Engineer: The target is a DUF1659 domain-containing protein from Clostridium grantii: MAVMVTPIKSDLTIRVISGLDGDGNDVLQTKSFSKVKVDAADQDVFDVANAIADVLLSPVFDIKRVNAELLEEGI

The starting minibinder is: MEEVKLKIQIEKSKDGTYSVKLILVDKNGNEIASRELGPTPKEDEKPAILSIAKMFSAIFEEDYPDKINFDPKILQ

A model of the two together, with the target as the first chain:
């Protein structure tokens, strides 16, 4: 008996640096993009995220892909 | 967390060159940022511009809120 994993949701989250606080730490803003195809390759998602960052004209702090999966007993 | 949408506009000029405008909008449709890439040399550079537009279209679901700003006629 094996577990089945079904991807059900994928979102892209980009954090950008919007400035510095009074201690010199980066101030971050989170931009999220829903409805990424669950079967999209991580490399393609990453390339798109960097292209979006160019439009934002803000340095990228990080790029995350957030997925949700259904786990169920296999057939 | 701020939910945003991406629009891609590709326009062909009368002289056969292309321009690409990438636009970020908030959930209300207000433009947050935009960047224009171009004009691009004629047909020799078309595949590169269309590849960018296809890459964006390839990772988002068909019902992504601003699909209408990607004009597939430019791909032909």
């Amino acid at each position: 008996m094996a577990v089945m994993v079904t991807p059900i949701k994928s979102d892209l989250t980009i954090r950008v640096i919007s400035g510095l606080d009074g201690d010199g730490n980066d101030v971050l803003q989170t931009k999220s993009f829903s409805k990424v195809k669950v079967d999209a390759a991580d490399q393609d998602v990453f390339d798109v995220a960097n292209a979006i960052a160019d439009v934002l004209l803000s340095p990228v702090f990080d790029i995350k892909r957030v997925n949700a999966e259904l786990l169920e007993e296999g057939i | 967390m701020e939910e945003v949408k991406l629009k891609i506009q590709i326009e062909k000029s009368k002289d056969g060159t292309y321009s690409v405008k990438l636009i970020l909008v908030d959930k209300n449709g207000n433009e947050i940022a935009s960047r224009e890439l171009g004009p691009t040399p004629k047909e020799d550079e078309k595949p590169a511009i269309l590849s960018i537009a296809k890459m964006f279209s390839a990772i988002f679901e068909e019902d992504y809120p601003d699909k209408i700003n990607f004009d597939p006629k430019i791909l032909q």

Where do they meet?

Analyst: Binder Glu2 and Val4 pair backbones with the target strand around Ser32, while binder Ile59 and Glu61 pair with target Lys37 and Lys35. Binder Leu24, Phe56 and Phe60 cover a hydrophobic patch including target Phe33, Val48, Ile52 and Val55. All structures and outcomes here are computed predictions, not measurements.

Engineer: Take that design as the reference. What about changing binder methionine 1 to histidine, glutamate 2 to serine and alanine 58 to aspartate? They contact target Thr30, Lys31 and Lys37, respectively.

Analyst: Predicted binding is about unchanged, so the reference stays. The salt bridge to target Lys31 and some backbone hydrogen bonds disappear, suggesting these contacts are dispensable here.

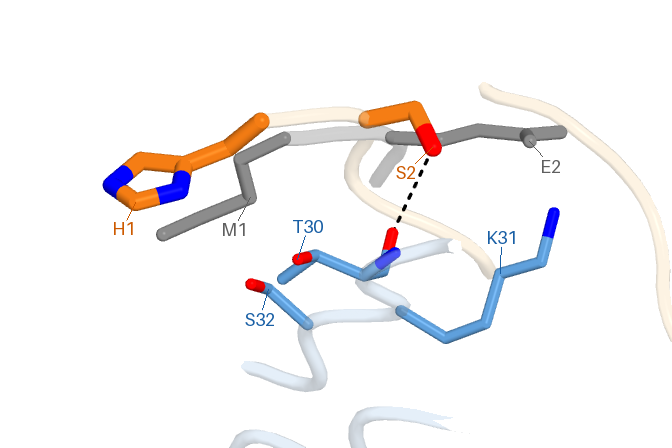
Glutamate 2 to serine and methionine 1 to histidine, with old side chains gray, new ones orange and target Thr30, Lys31 and Ser32 blue. These views use one predicted model apiece and draw its polar contacts as dashes; the discussion ignores those that don't recur across predictions.

Engineer: And glutamate 3 to serine, valine 4 to isoleucine and alanine 33 to leucine? Glu3 grazes target Ser34, Val4 meets target Phe33, and Ala33 meets target Val55.

Analyst: This candidate is predicted to diminish binding. It has no reliable placement; the larger side chains may crowd snug contacts.

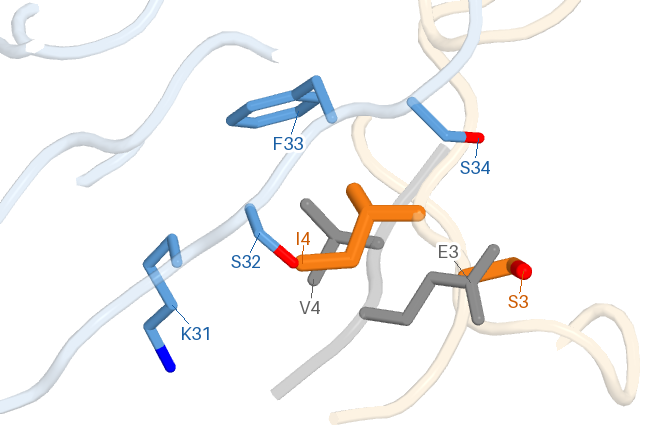
Valine 4 to isoleucine and glutamate 3 to serine, overlaid on the reference pose near target Lys31 through Ser34.

Engineer: Methionine 1 to phenylalanine, isoleucine 59 to leucine and glutamate 61 to serine? Their target partners include Thr30, Val45 and Lys35, respectively.

Analyst: Together they are predicted to destabilize the complex. The geometry is uncertain, but removing a negative charge beside two target lysines could contribute.

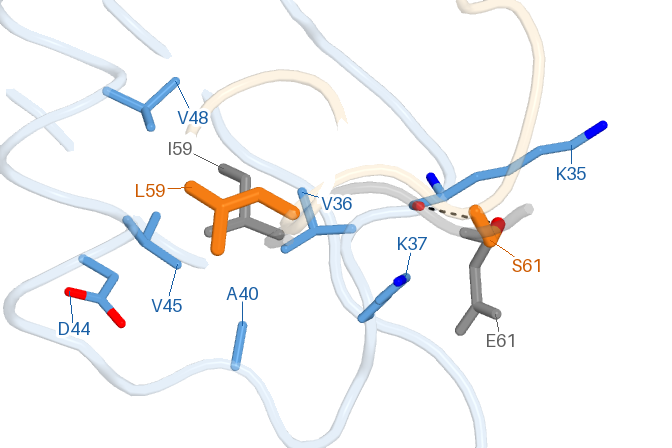
Isoleucine 59 to leucine and glutamate 61 to serine, with target Lys35, Lys37 and Val45.

Engineer: How about glutamate 2 to arginine, phenylalanine 56 to leucine and isoleucine 59 to leucine? Glu2 pairs with target Lys31; the others touch target Val48.

Analyst: Binding is predicted to diminish. No clear pose emerges, though arginine might repel the lysine, and Leu56 offers less surface than a ring.

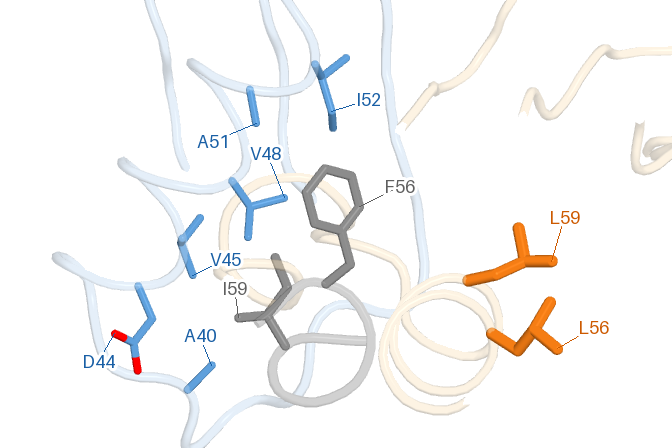
Isoleucine 59 to leucine and phenylalanine 56 to leucine, superimposed on the reference near target Val48, Ala51 and Ile52.

Engineer: Valine 4 to threonine, leucine 22 to asparagine and phenylalanine 60 to methionine? Val4 and Phe60 touch target Phe33, and Leu22 touches target Val55.

Analyst: The prediction is a destabilized complex, with contacts unresolved. Polar replacements probably suit these greasy partners poorly.

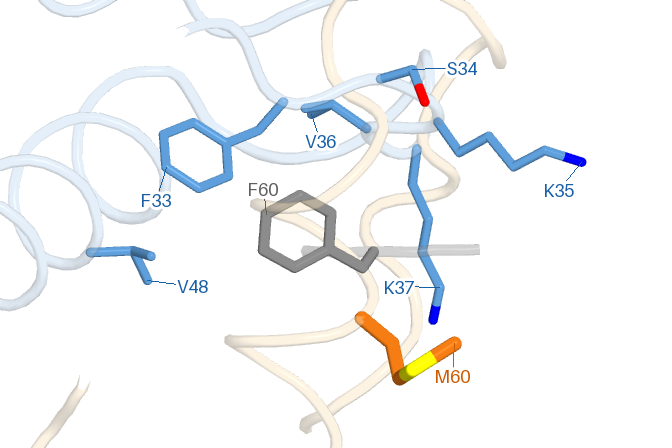
Phenylalanine 60 to methionine, overlaid on the reference near target Phe33 and Val36.

Engineer: Leucine 22 to methionine, leucine 37 to serine and isoleucine 59 to valine? Leu22 meets target Val55, Leu37 has no steady partner, and Ile59 touches target Ala40, Asp44, Val45 and Val48.

Analyst: This is predicted to boost binding and becomes the reference. Met22 keeps its partner, and Val59 keeps all but Ala40. Binder Phe60 gains target Val48 and Ile52, binder Ser57 replaces Ala58 in bonding to target Lys37, and binder Met55 leaves target Asp44. The smaller valine may let the neighboring ring settle deeper, although no change is isolated.

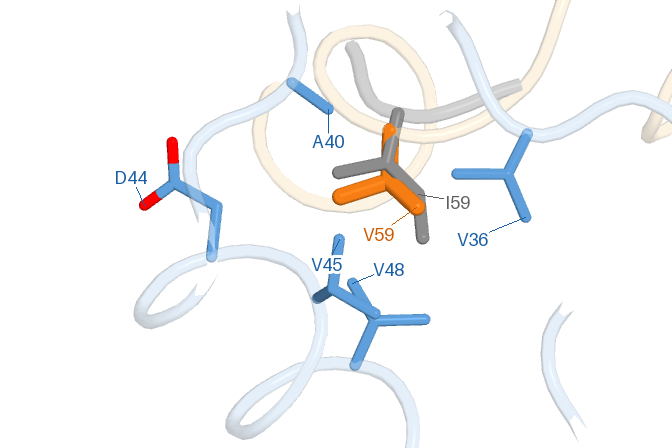
Isoleucine 59 to valine, with target Ala40, Asp44, Val45 and Val48.

Engineer: What of methionine 1 to serine, valine 4 to histidine and tyrosine 64 to asparagine? Met1 rests against target Thr30, the others against target Phe33.

Analyst: They are predicted to diminish binding. Placement is unclear, but target Phe33 plausibly loses hydrophobic cover.

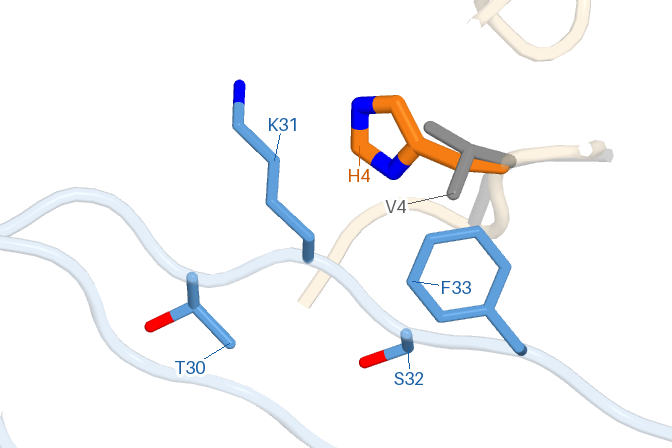
Valine 4 to histidine, with target Thr30 through Phe33.

Engineer: Lysine 42 to leucine, valine 59 to isoleucine and tyrosine 64 to phenylalanine? Lys42 lacks steady contact, Val59 meets target Val45, and Tyr64 meets target Phe33 and Ser34.

Analyst: That combination is predicted to destabilize the complex. Without a dependable pose, one guess is that isoleucine undoes the closer fit.

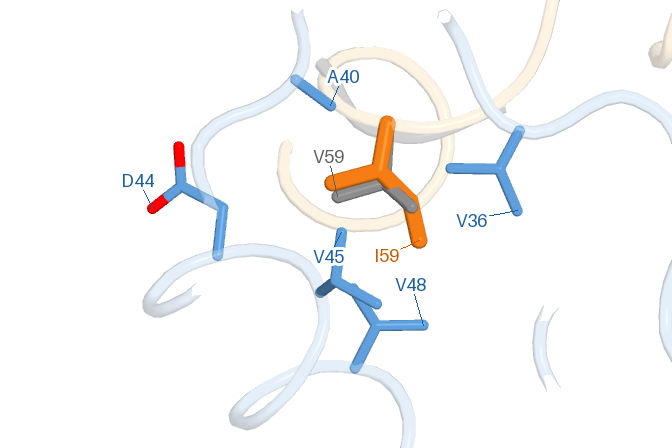
Valine 59 to isoleucine, with target Asp44, Val45 and Val48.

Engineer: Leucine 6 to isoleucine, glutamate 61 to alanine and aspartate 63 to serine? Leu6 touches target Ile52, and both acids contact target Lys35.

Analyst: Predicted binding diminishes sharply. The new contacts are unknown, but losing both acids, including Asp63's salt bridge, likely weakens attraction to the target's lysines.

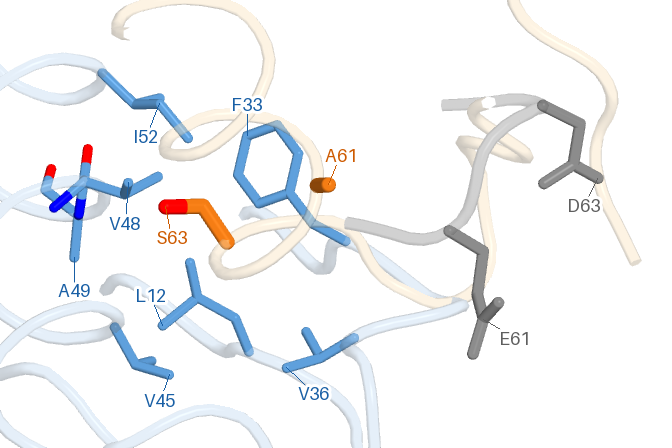
Glutamate 61 to alanine and aspartate 63 to serine, superimposed on the reference with target Phe33, Val36 and Val48.

Engineer: And glutamate 3 to glutamine, methionine 55 to tyrosine and valine 59 to glutamate? Glu3 hydrogen-bonds to target Ser34; the others touch target Val48.

Analyst: These are predicted to destabilize the complex greatly, leaving no trustworthy pose. Burying glutamate among target valines, beside target Asp44, is probably costly.

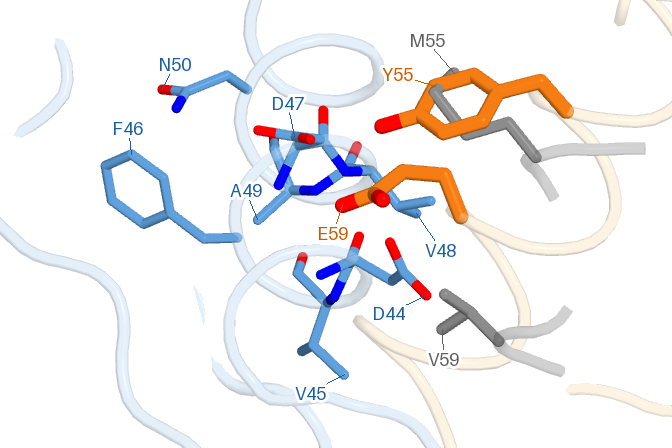
Valine 59 to glutamate and methionine 55 to tyrosine, overlaid on the reference near target Asp44, Asp47 and Val48.

Engineer: Arginine 35 to isoleucine and phenylalanine 60 to threonine? Arg35 bonds to target Asp54's backbone, while Phe60 contacts target Phe33, Val36, Val48 and Ile52.

Analyst: The pair is predicted to diminish binding severely. The arrangement is unresolved, but threonine likely underfills the pocket, and isoleucine's side chain cannot hydrogen-bond.

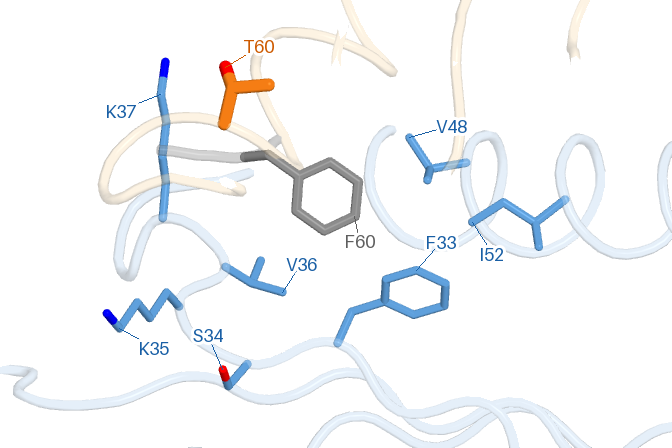
Phenylalanine 60 to threonine, with target Phe33, Val36, Val48 and Ile52.

Engineer: Glutamate 3 to serine, methionine 22 to valine and alanine 58 to tryptophan? Glu3 bonds to target Ser34, Met22 meets target Val55, and Ala58 brushes target Lys37.

Analyst: Strong destabilization is predicted, with no settled placement. Tryptophan may be too bulky there, and valine too short.

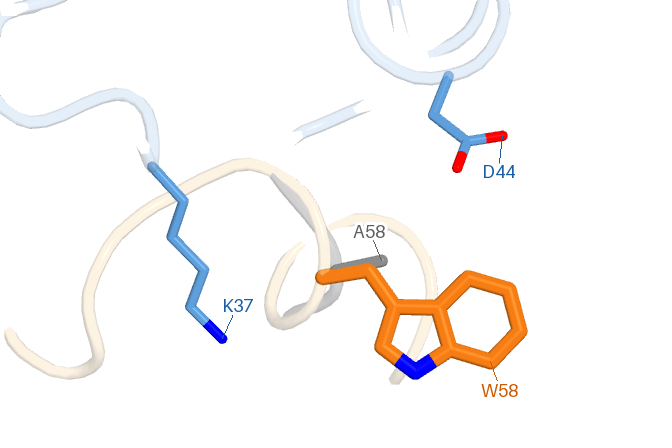
Alanine 58 to tryptophan, with target Lys37 and Asp44.

Engineer: Methionine 1 to aspartate, leucine 6 to isoleucine and alanine 58 to serine? Met1 touches target Thr30 and Ser32, Leu6 touches target Ile52, and Ala58 grazes target Lys37.

Analyst: This candidate is predicted to stabilize the complex and becomes the reference. Asp1 hydrogen-bonds to target Thr30, Ile6 adds target Phe33, and Ser58 remains peripheral. Those gains may outweigh lost packing of binder Glu2 against target Lys31 and binder Leu24 against target Phe33. Ile6 also appeared when the two acids were removed, which points toward them in that loss.

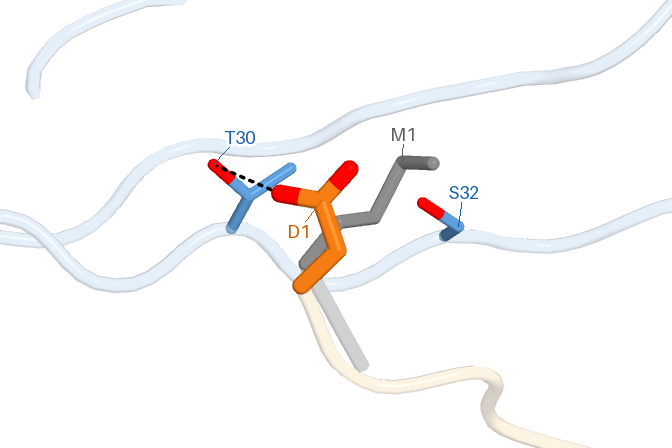
Methionine 1 to aspartate, with target Thr30 and Ser32.

Engineer: What about glutamate 3 to aspartate, glutamate 45 to isoleucine and isoleucine 52 to tyrosine? Of these binder residues, only Glu3 has a steady partner, target Ser34.

Analyst: Binding is predicted to diminish. Asp3 loses the hydrogen bonds, perhaps because it is shorter. Binder Glu2 also loses its bond to target Thr30, and binder Phe56 leaves target Ala51, although binder Asp63 gains a salt bridge with target Lys35.

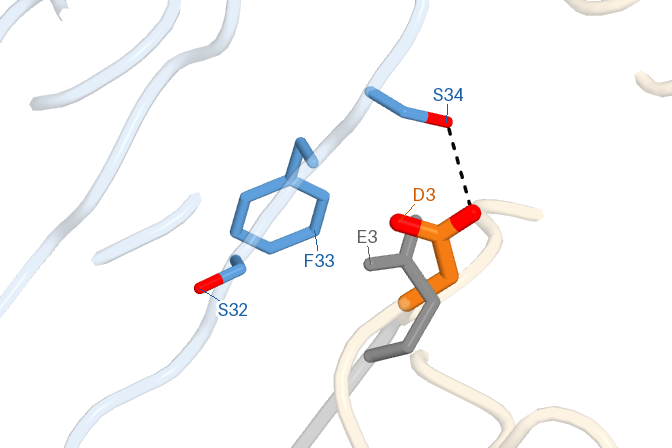
Glutamate 3 to aspartate, with target Ser32, Phe33 and Ser34.

Engineer: Glutamate 3 to aspartate, arginine 35 to tryptophan and glutamate 61 to arginine? They touch target Ser34, Val55 and Lys35, respectively.

Analyst: The complex is predicted to be greatly destabilized. Its contacts are uncertain, but Arg61 would likely repel the target's lysines.

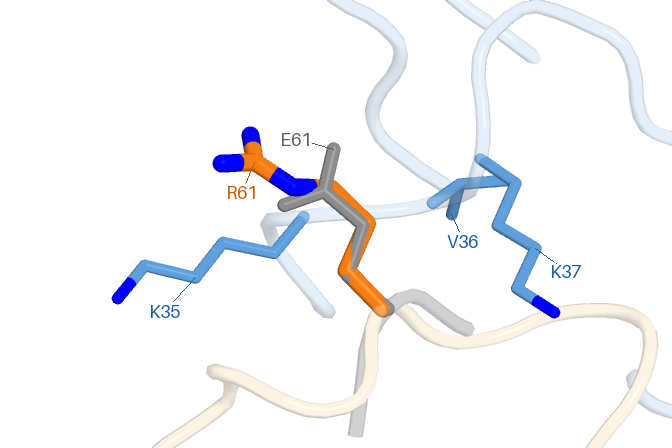
Glutamate 61 to arginine, with target Lys35, Val36 and Lys37.

Engineer: Valine 59 to leucine and glutamate 61 to lysine? Val59 sits against the target helix, and Glu61 against target Lys35 and Lys37.

Analyst: They are predicted to diminish binding steeply. Both keep their backbone bonds, but target Lys37 loses Lys61's packing and binder Ser57's hydrogen bond, and binder Phe60 leaves target Ile52. Bulk and charge repulsion may both contribute.

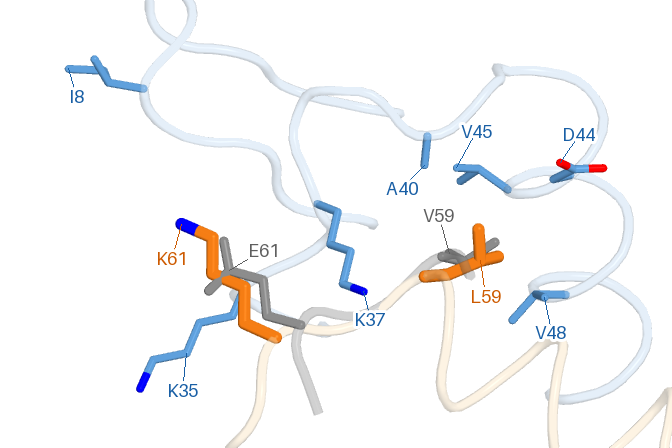
Valine 59 to leucine and glutamate 61 to lysine, with target Lys35, Lys37 and Val48.

Engineer: Alanine 33 to leucine, phenylalanine 60 to tyrosine and glutamate 61 to aspartate? They meet the target's Val55, hydrophobic pocket and lysine loop, respectively.

Analyst: This is predicted to destabilize the complex severely. No pose is convincing, though a buried hydroxyl, a shorter acid or a crowded leucine could each hurt.

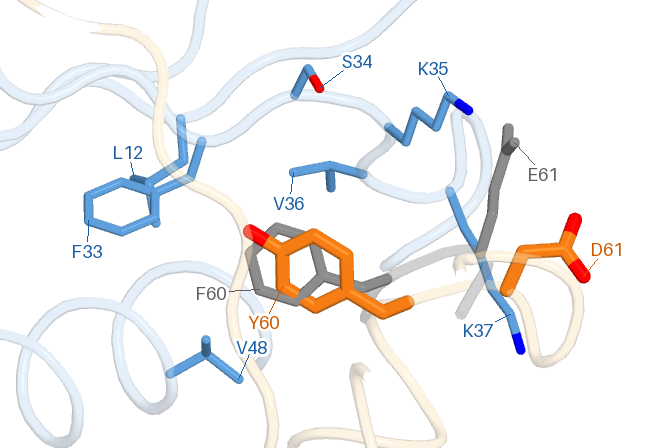
Phenylalanine 60 to tyrosine and glutamate 61 to aspartate, with target Phe33, Lys35 and Lys37.

Engineer: Isoleucine 32 to leucine and isoleucine 74 to glutamate? Neither steadily touches the target.

Analyst: The pair is predicted to boost binding greatly and becomes the reference. Neither new residue makes steady contact either, so the contacts don't explain the gain.

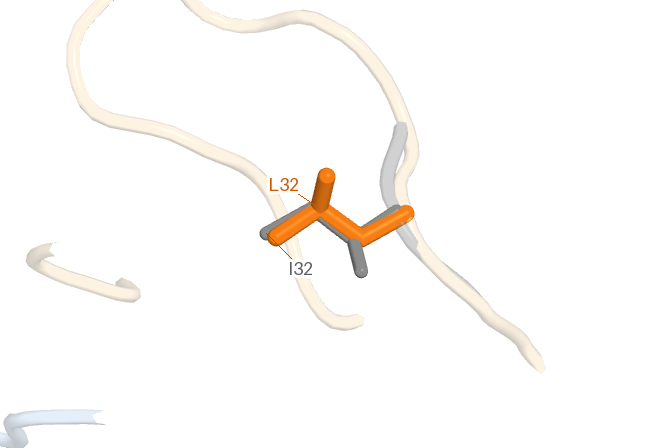
Isoleucine 32 to leucine, with no target residue close enough to draw.

Engineer: Which design comes out best?

Analyst: That candidate, predicted to bind far better than the start. It carries Asp1, Ile6, Met22, Leu32, Ser37, Ser58, Val59 and Glu74: DEEVKIKIQIEKSKDGTYSVKMILVDKNGNELASRESGPTPKEDEKPAILSIAKMFSSVFEEDYPDKINFDPKELQ

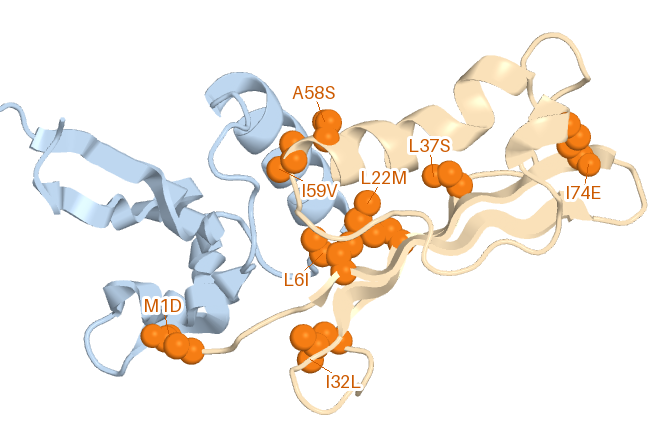
The final complex, with the target pale blue, the binder pale orange and side chains differing from the start as orange spheres.

Engineer: What does this target want from a binder?

Analyst: The predictions favor a closely fitted hydrophobic center: binder Val4 and Ile6 against target Phe33, binder Phe56, Phe60 and a small Val59 around target Val48, and binder Met22, Leu24 and Ala33 against target Val55. At the edges, they favor backbone pairing through binder positions 2, 4, 59 and 61, with Glu3 reaching target Ser34, Arg35 pairing with target Asp54, and Glu61 beside target Lys35 and Lys37.

They disfavor positive charge at binder position 61, polar residues at 4, larger or charged ones at 59, and replacing Phe60. Because the changes come in groups, each single-position preference remains an inference.